# Substitutions in a minibinder against a solute-binding protein

The target is a solute-binding protein family 3/N-terminal domain-containing protein.

Target sequence: MSFTRHLLAVILLSSKTLFASELVMAISNGSGMPMTDIRDEQLRGGILKELGDALGAQLHLQPRYLVLPRTRVEGALLRGHADLLCDLRPEWLDNQTFLWTDAIISNRMIVAMRRETPAPTSLDAIAGLRVGTVRGYRYPEVAHLQLQILRDNAANDSQNLEKLLLGRFDLIFTNRIYFDYQRKVHPERARLADHNLKITDFDTFCAVPARGKLGIEELNRAIAALKARGTIQSILARYRPHEPH

Starting minibinder sequence: MKEYRAMSPRQRELVDAKFQLEDAQQARAEARAGGGEDDEAEAEEARLEREIARLERLIAQHGD

This is the structural model for those sequences.
Amino acid sequence: MSFTRHLLAVILLSSKTLFASELVMAISNGSGMPMTDIRDEQLRGGILKELGDALGAQLHLQPRYLVLPRTRVEGALLRGHADLLCDLRPEWLDNQTFLWTDAIISNRMIVAMRRETPAPTSLDAIAGLRVGTVRGYRYPEVAHLQLQILRDNAANDSQNLEKLLLGRFDLIFTNRIYFDYQRKVHPERARLADHNLKITDFDTFCAVPARGKLGIEELNRAIAALKARGTIQSILARYRPHEPH
Amino acid sequence: MKEYRAMSPRQRELVDAKFQLEDAQQARAEARAGGGEDDEAEAEEARLEREIARLERLIAQHGD
């Protein structure tokens, strides 16, 4: 009879870790796979969901995802509606009061095109051309060129790529992780160029409020642990194309 | 996928209207996320839905 009460006590002690505070990650709906799989305004998968789930597990926090338009994610962080916002650079925000993690993801900003479009010889050679861009995205390394190109904003990455494939323009600004994924899985991937023009290499980070509940040092220790186990590398590798021969 | 340059004028109008509808839908989503509404975006969404239906009928009638 006393054996049964000891088992119940052990079970109750073991279950206290099931009552965890939330880790609320803000998610921009302006990106797509491989970064985000958003359906019915809910984050269903992608690199950022896997990152948030891994961070939550490492921190013993229950992940929750707040999907917002690109233009509203910074405000949600400032007002405390979200605890962190990932896949960002400080150069992409107006507000500089956030704390920034260590680097998480390495990426490249590129000028991308259809296969039949010759690569421009330099960034300056795109002056006067129509270039597909995404509304709410910043392109600081080509800020000079943004006054010299005919910017054609799309609502999101998917619309920008669709317009490229339709021939509305011949050039887009995009990132290598997104475009290389589309070169792997898009139904019309044979029409997407293997060649591109590099704008810049960059790292992305998470932003947190300076006075939020999530401490930057604790978050950086969690990131370091995920890196040390190869978790972040494994997440990214699932979405890369095989290298062509 | 038929390239934009190869489309008829009505086909181009239809494609452009569908993109504009996505833009209006996103503007409504942004307003709702902020706790409000965007009456201009709502009206534009309704207008574009009617325009898309009209263009689809015309394309079907003319074999574009």

All structures and binding outcomes described here are computed predictions, and none comes from an experiment.

## Trial 1: E22Y

Introduced into the starting design, E22Y produces a predicted loss in binding. E22, on the binder's first helix, hydrogen bonds to target Q159, although it lies near the like-charged target E162. With tyrosine, the binder has no reliable placement, suggesting that the polar contact is worth more than relief from repulsion. The starting design remains the current lead.

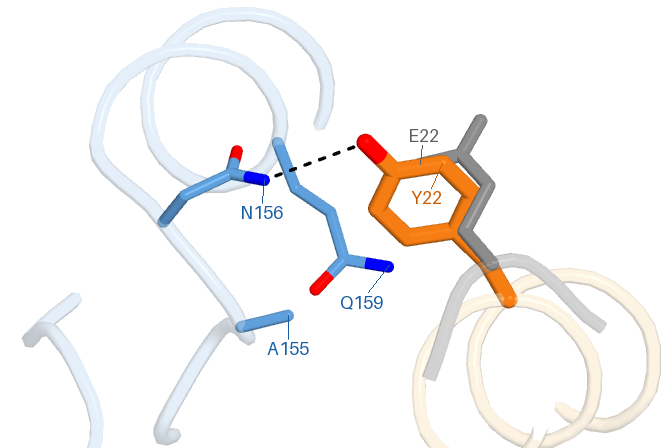
E22Y, with the old side chain in gray, the new one in orange, and target A155, N156 and Q159 in blue. Here and below, any dashes link polar atoms that lie close in one sampled model; the text goes by what most predictions agree on, which may be fewer bonds.

## Trial 2: A29E

The computed outcome of A29E is no real change in binding. On the first helix, alanine only grazes target P69, whereas glutamate reaches far enough to hydrogen bond with target N29. Binder E30 also settles against target T71. These added contacts bring no evident benefit, and the substitution is set aside.

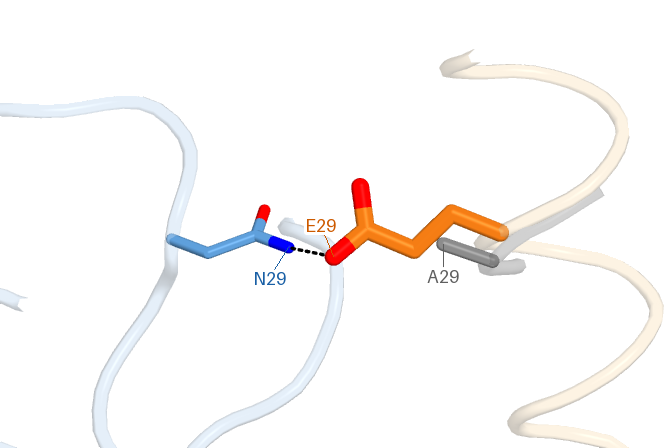
A29E beside target N29.

## Trial 3: D64E

In this binder, D64E is predicted to boost binding. Neither side chain at the C-terminus makes lasting contact with the target. Elsewhere, binder E3 now rests on target L166 and binder Y4 on target R168, but the contacts do not explain how the substitution would cause this. The variant becomes the current lead.

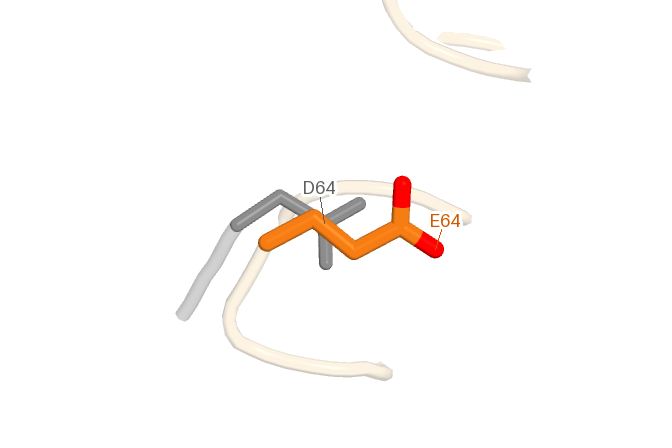
D64E, with no target residue near enough to be drawn.

## Trial 4: Y4T

The binder is modified through Y4T, and its predicted affinity falls sharply. In the binder's N-terminal loop, Y4 forms a backbone-to-backbone hydrogen bond with target L166 and lies against both L166 and target R168. The threonine variant has no dependable binding position. Its short, branched side chain probably cannot cover the same surface, and Y4 stays.

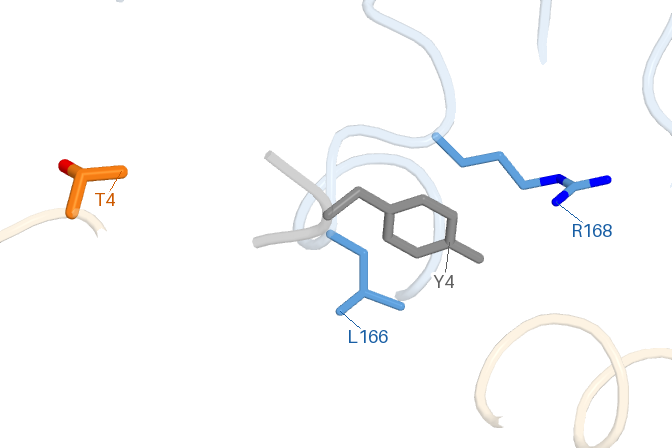
Y4T, overlaid on the earlier design's pose, with target L166 and R168.

## Trial 5: E3M

Introduced into the current lead, E3M produces a gain in modelled binding. The loop glutamate forms a salt bridge with target R191 but sits near the negative target E116. Methionine gives up that bridge, keeps contact with target L166 and adds target R114 and G167. Binder D23 also gains a hydrogen bond to target Q159, while binder Y4 leaves target R168. A flexible, uncharged side chain appears to suit this patch of mixed charges, and M3 is carried forward.

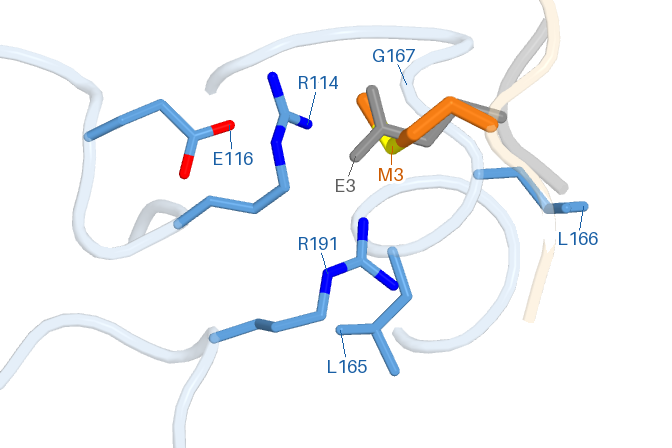
E3M among target R114, E116, L165, L166, G167 and R191.

## Trial 6: M3D and F19T

The outcome of M3D with F19T is a large predicted loss of binding. F19, on the first helix, nestles among target Q159, E162, K163 and L166, and binder M3 also touches L166. Replacing both with small polar residues leaves the binder's placement uncertain. Lost nonpolar contact is a likely cause, though the two effects cannot be separated. Neither substitution is kept.

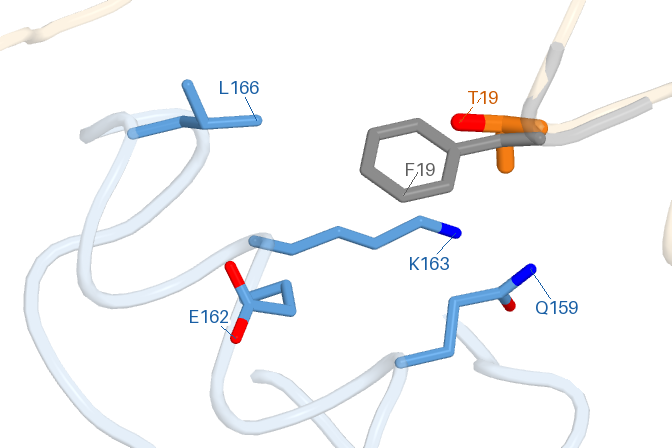
F19T, overlaid on the earlier design's pose, with target Q159, E162, K163 and L166.

## Trial 7: M3R and R12Q

Together, M3R and R12Q greatly reduce predicted binding. Binder M3 lies against target R114, L166 and G167, while R12, on the first helix, has no stable target partner. No trustworthy complex emerges for the variant. Arginine at position 3 may be repelled by R114, but R12Q could also contribute. The current lead is unchanged.

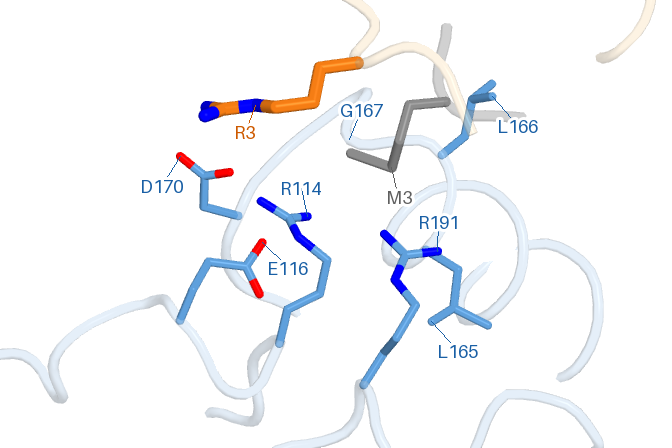
M3R with target R114, E116, L165, L166, G167, D170 and R191.

## Trial 8: F19Y

With F19Y, the binder's computed affinity falls. Tyrosine keeps phenylalanine's contacts with target Q159 and K163 but loses target E162 and L166, and binder D23 loses its hydrogen bond to Q159. Binder Y4 regains target R168 and binder R5 forms a salt bridge with target D170, without making up the difference. The added hydroxyl seems to fit poorly against this target helix, so F19 stays.

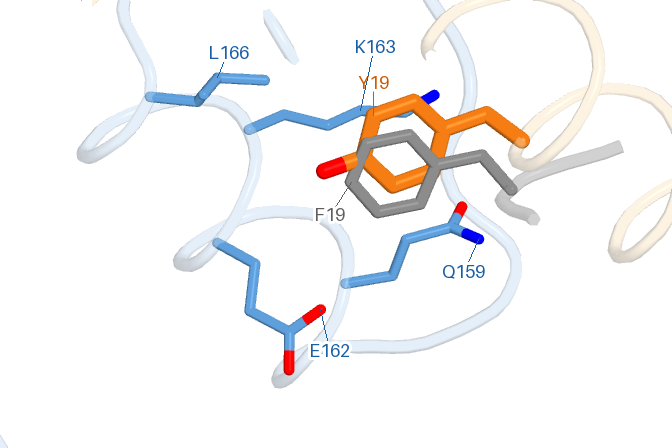
F19Y against target Q159, E162, K163 and L166.

## Trial 9: D23L, E30H and A31T

Introduced into the current lead, D23L, E30H and A31T produce a predicted loss in binding. All sit on the first helix. L23 trades aspartate's salt bridge to target R135 and hydrogen bond to target Q159 for packing against target R135 and A155, plus a backbone hydrogen bond to R135. H30 keeps glutamate's contacts with target P69 and R72 and adds hydrogen bonds to target T71 and R72. Position 31 only brushes R72 either way.

Other hydrogen bonds appear elsewhere, while binder M3 leaves target R114. The lost salt bridge may outweigh the gains, but no substitution is isolated here. All are dropped.

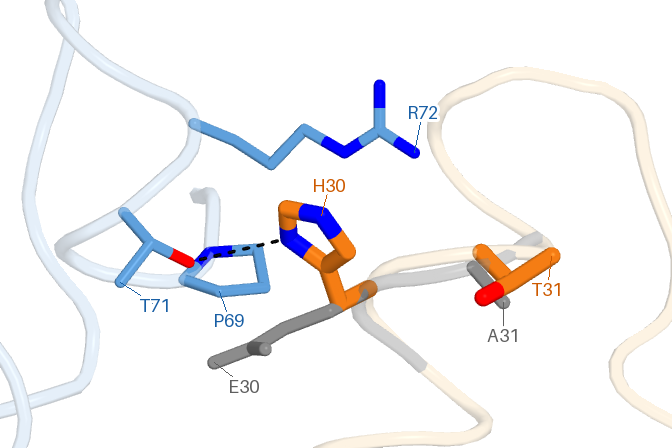
E30H and A31T near target P69, T71 and R72.

## Trial 10: Y4R

The modelled outcome of Y4R is a large loss of binding. Y4 holds target L166 through packing and a backbone hydrogen bond, whereas the arginine variant cannot be placed with confidence. A long, charged side chain apparently serves no better than threonine, and the nearby target R168 may repel it. Y4 is retained.

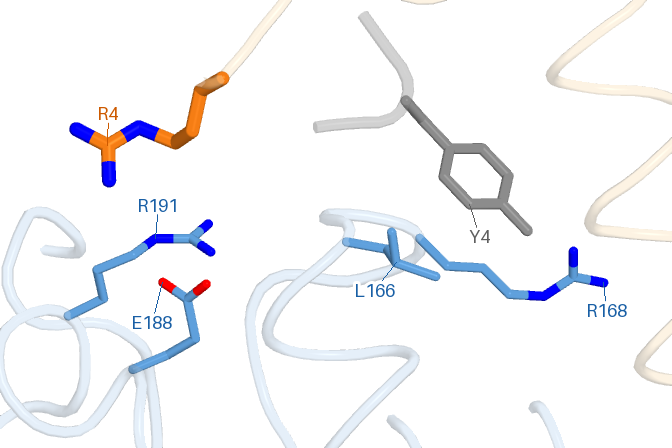
Y4R, overlaid on the earlier design's pose, with target L166, R168, E188 and R191.

## Trial 11: K2H and F19V

In this binder, K2H with F19V is expected to reduce binding severely. Loop residue K2 only skims target L166, while F19 spans target Q159, E162, K163 and L166. The variant has no well-defined position on the target. Valine is nonpolar but may be too small to replace the ring, although an effect of K2H cannot be excluded. Both are discarded.

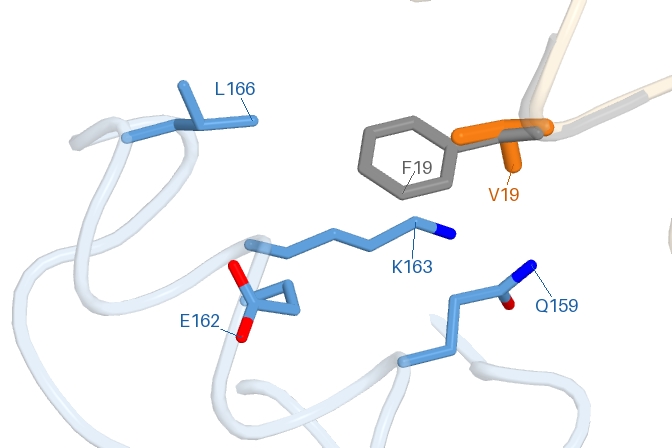
F19V, overlaid on the earlier design's pose, with target Q159, E162, K163 and L166.

## Trial 12: Y4F

The binder is modified through Y4F, and its predicted affinity drops steeply. Phenylalanine keeps the ring, yet the hold on target L166 gives way to an uncertain placement. Taken with threonine and arginine, this suggests that the position needs the whole tyrosine, hydroxyl included. The contacts do not show why, since Y4's hydrogen bond in the current lead uses its backbone. Tyrosine stays.

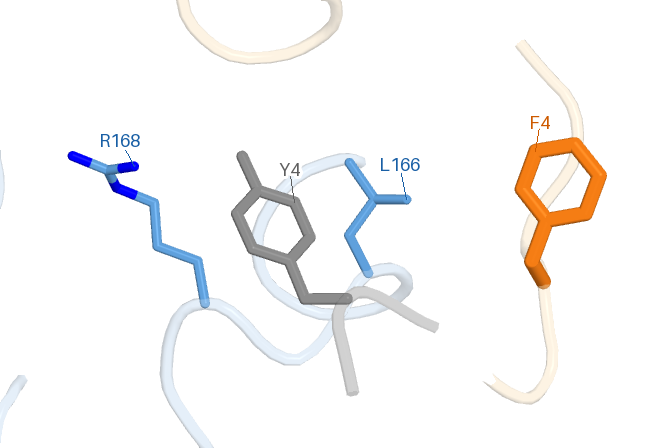
Y4F, overlaid on the earlier design's pose, with target L166 and R168.

## Trial 13: A27M and R28L

Introduced into the current lead, A27M and R28L produce a predicted gain in binding. Neither original helix residue has a steady target contact. M27 now lies along target R135, while L28 stays clear of the target. Elsewhere, binder Y4 meets target R168, binder M7 meets target L166, and binder R5 pairs with target D170, although binder D23 loses its hydrogen bond to target Q159. Methionine's reach plausibly helps, but it is not tested alone. Both substitutions are carried forward.

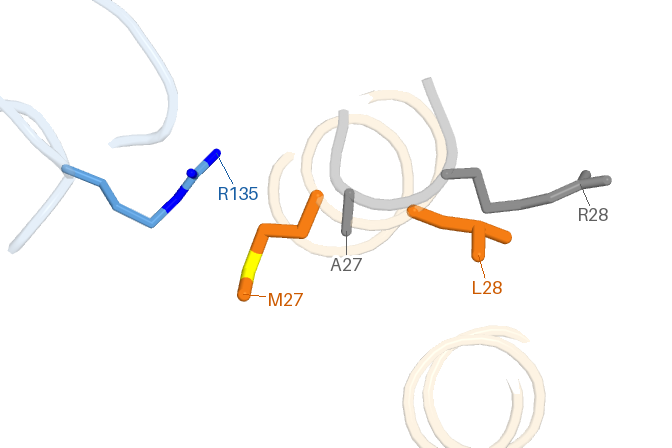
A27M and R28L with target R135.

## Trial 14: G36D

The outcome of G36D is essentially unchanged predicted binding. Neither glycine nor aspartate at this loop position engages the target consistently, so the new charge probably has little to act on. The current lead keeps G36.

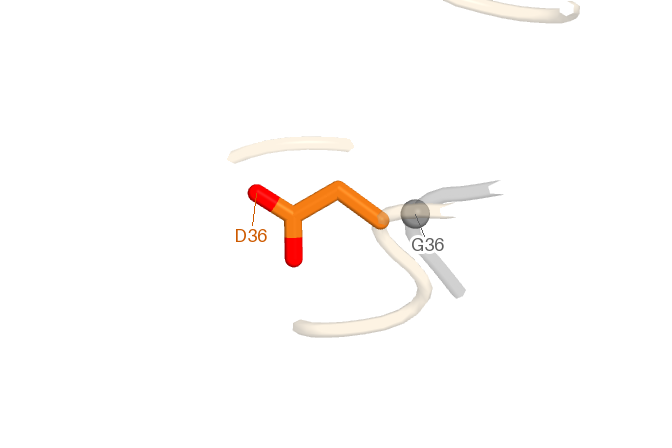
G36D, with no target residue close enough to show.

## Trial 15: E22P, E30F and A33G

Together, E22P, E30F and A33G strongly reduce modelled binding. P22 loses glutamate's hydrogen bond to target Q159. F30 touches target T71 but forfeits the salt bridge that E30 makes with target R135 in the current lead. G33 loses alanine's packing against target P69 and its backbone hydrogen bond to target R72.

Hydrogen bonds from binder F19 to target Q159 and from binder Q26 to target N156 also disappear. Proline and glycine both tend to destabilize helices, so the first helix itself may suffer. The blame cannot be apportioned, and none is kept.

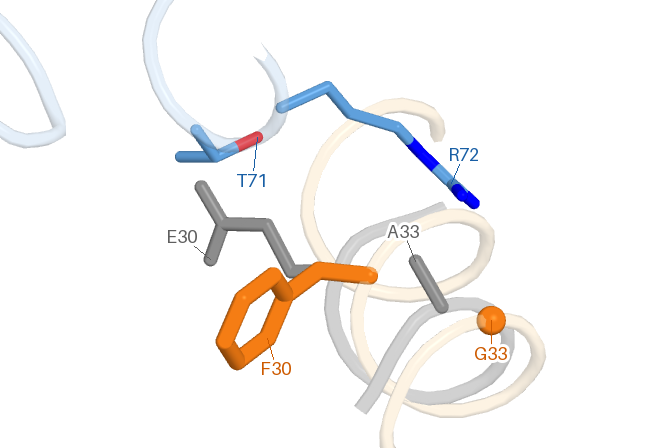
E30F and A33G with target T71 and R72, the old binder overlaid on the new pose.

## Trial 16: M7Y and F19Q

With M7Y and F19Q, the binder's expected affinity falls a long way. Loop residue M7 and helix residue F19 both press against target L166, and the variant finds no reliable binding arrangement. This fits a preference for phenylalanine at position 19, though M7Y may share responsibility. The current lead stands.

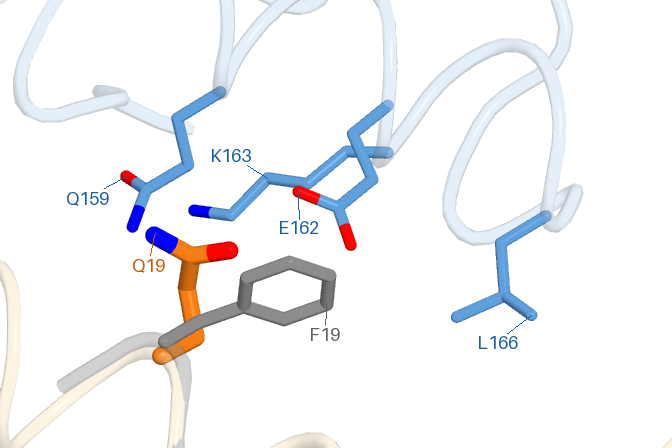
F19Q, overlaid on the earlier design's pose, with target Q159, E162, K163 and L166.

## Trial 17: A6D, A29E and G35R

Introduced into the current lead, A6D, A29E and G35R produce a computed gain in binding. Helix position 29, previously without a steady contact, now rests on target P69 despite the nearby negative target E41. In the loops, position 6 stays off the target and position 35 loses a glancing touch with target R72.

Binder E37 gains a salt bridge with target R79, binder E30 a backbone hydrogen bond to target R72, and binder Y4 a contact with target G167, while binder R5 parts from target D170. Since A29E alone makes little difference in trial 2, the gain may depend on its companions or on the changed background. All three are kept.

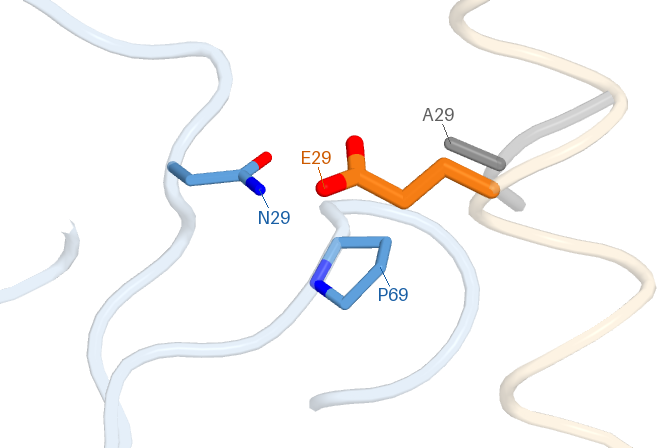
A29E with target N29 and P69.

## The resulting design

The best design overall carries E3M, A6D, A27M, R28L, A29E, G35R and D64E. It is predicted to bind far better than the starting design, with a confidently modelled interface.

Final sequence: MKMYRDMSPRQRELVDAKFQLEDAQQMLEEARAGRGEDDEAEAEEARLEREIARLERLIAQHGE

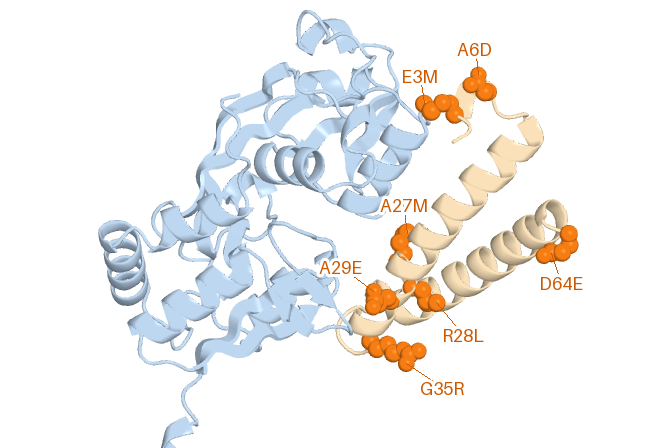
The whole final complex, with the target in pale blue, the binder in pale orange and the side chains that differ from the start as orange spheres.

## What this target wants from a binder

The predictions favor aromatic and nonpolar side chains gathered around target L166. Binder Y4 and F19 appear to anchor this patch, where even removing or adding a hydroxyl lowers predicted binding. Methionine is preferred to glutamate at binder position 3, and binder M1 and M7 complete the cluster.

Further along, the favored design answers target arginines with acidic side chains: binder D16 pairs with target R168, binder D23 and E30 with target R135, binder E37 with target R79, and binder D38 with target R72. Binder E22 and Q26 hydrogen bond to target Q159 and N156, respectively, while binder M27 lies along target R135 and binder A33 sits against target P69. Most of these roles are inferred from the modelled complex rather than isolated by single substitutions.

The predictions argue against replacing binder Y4 or F19, or putting tyrosine at position 22. With less certainty, because the substitutions come in groups, they also disfavor aspartate or arginine at position 3, removing the acids at positions 23 and 30, and placing proline or glycine in the contacting helix.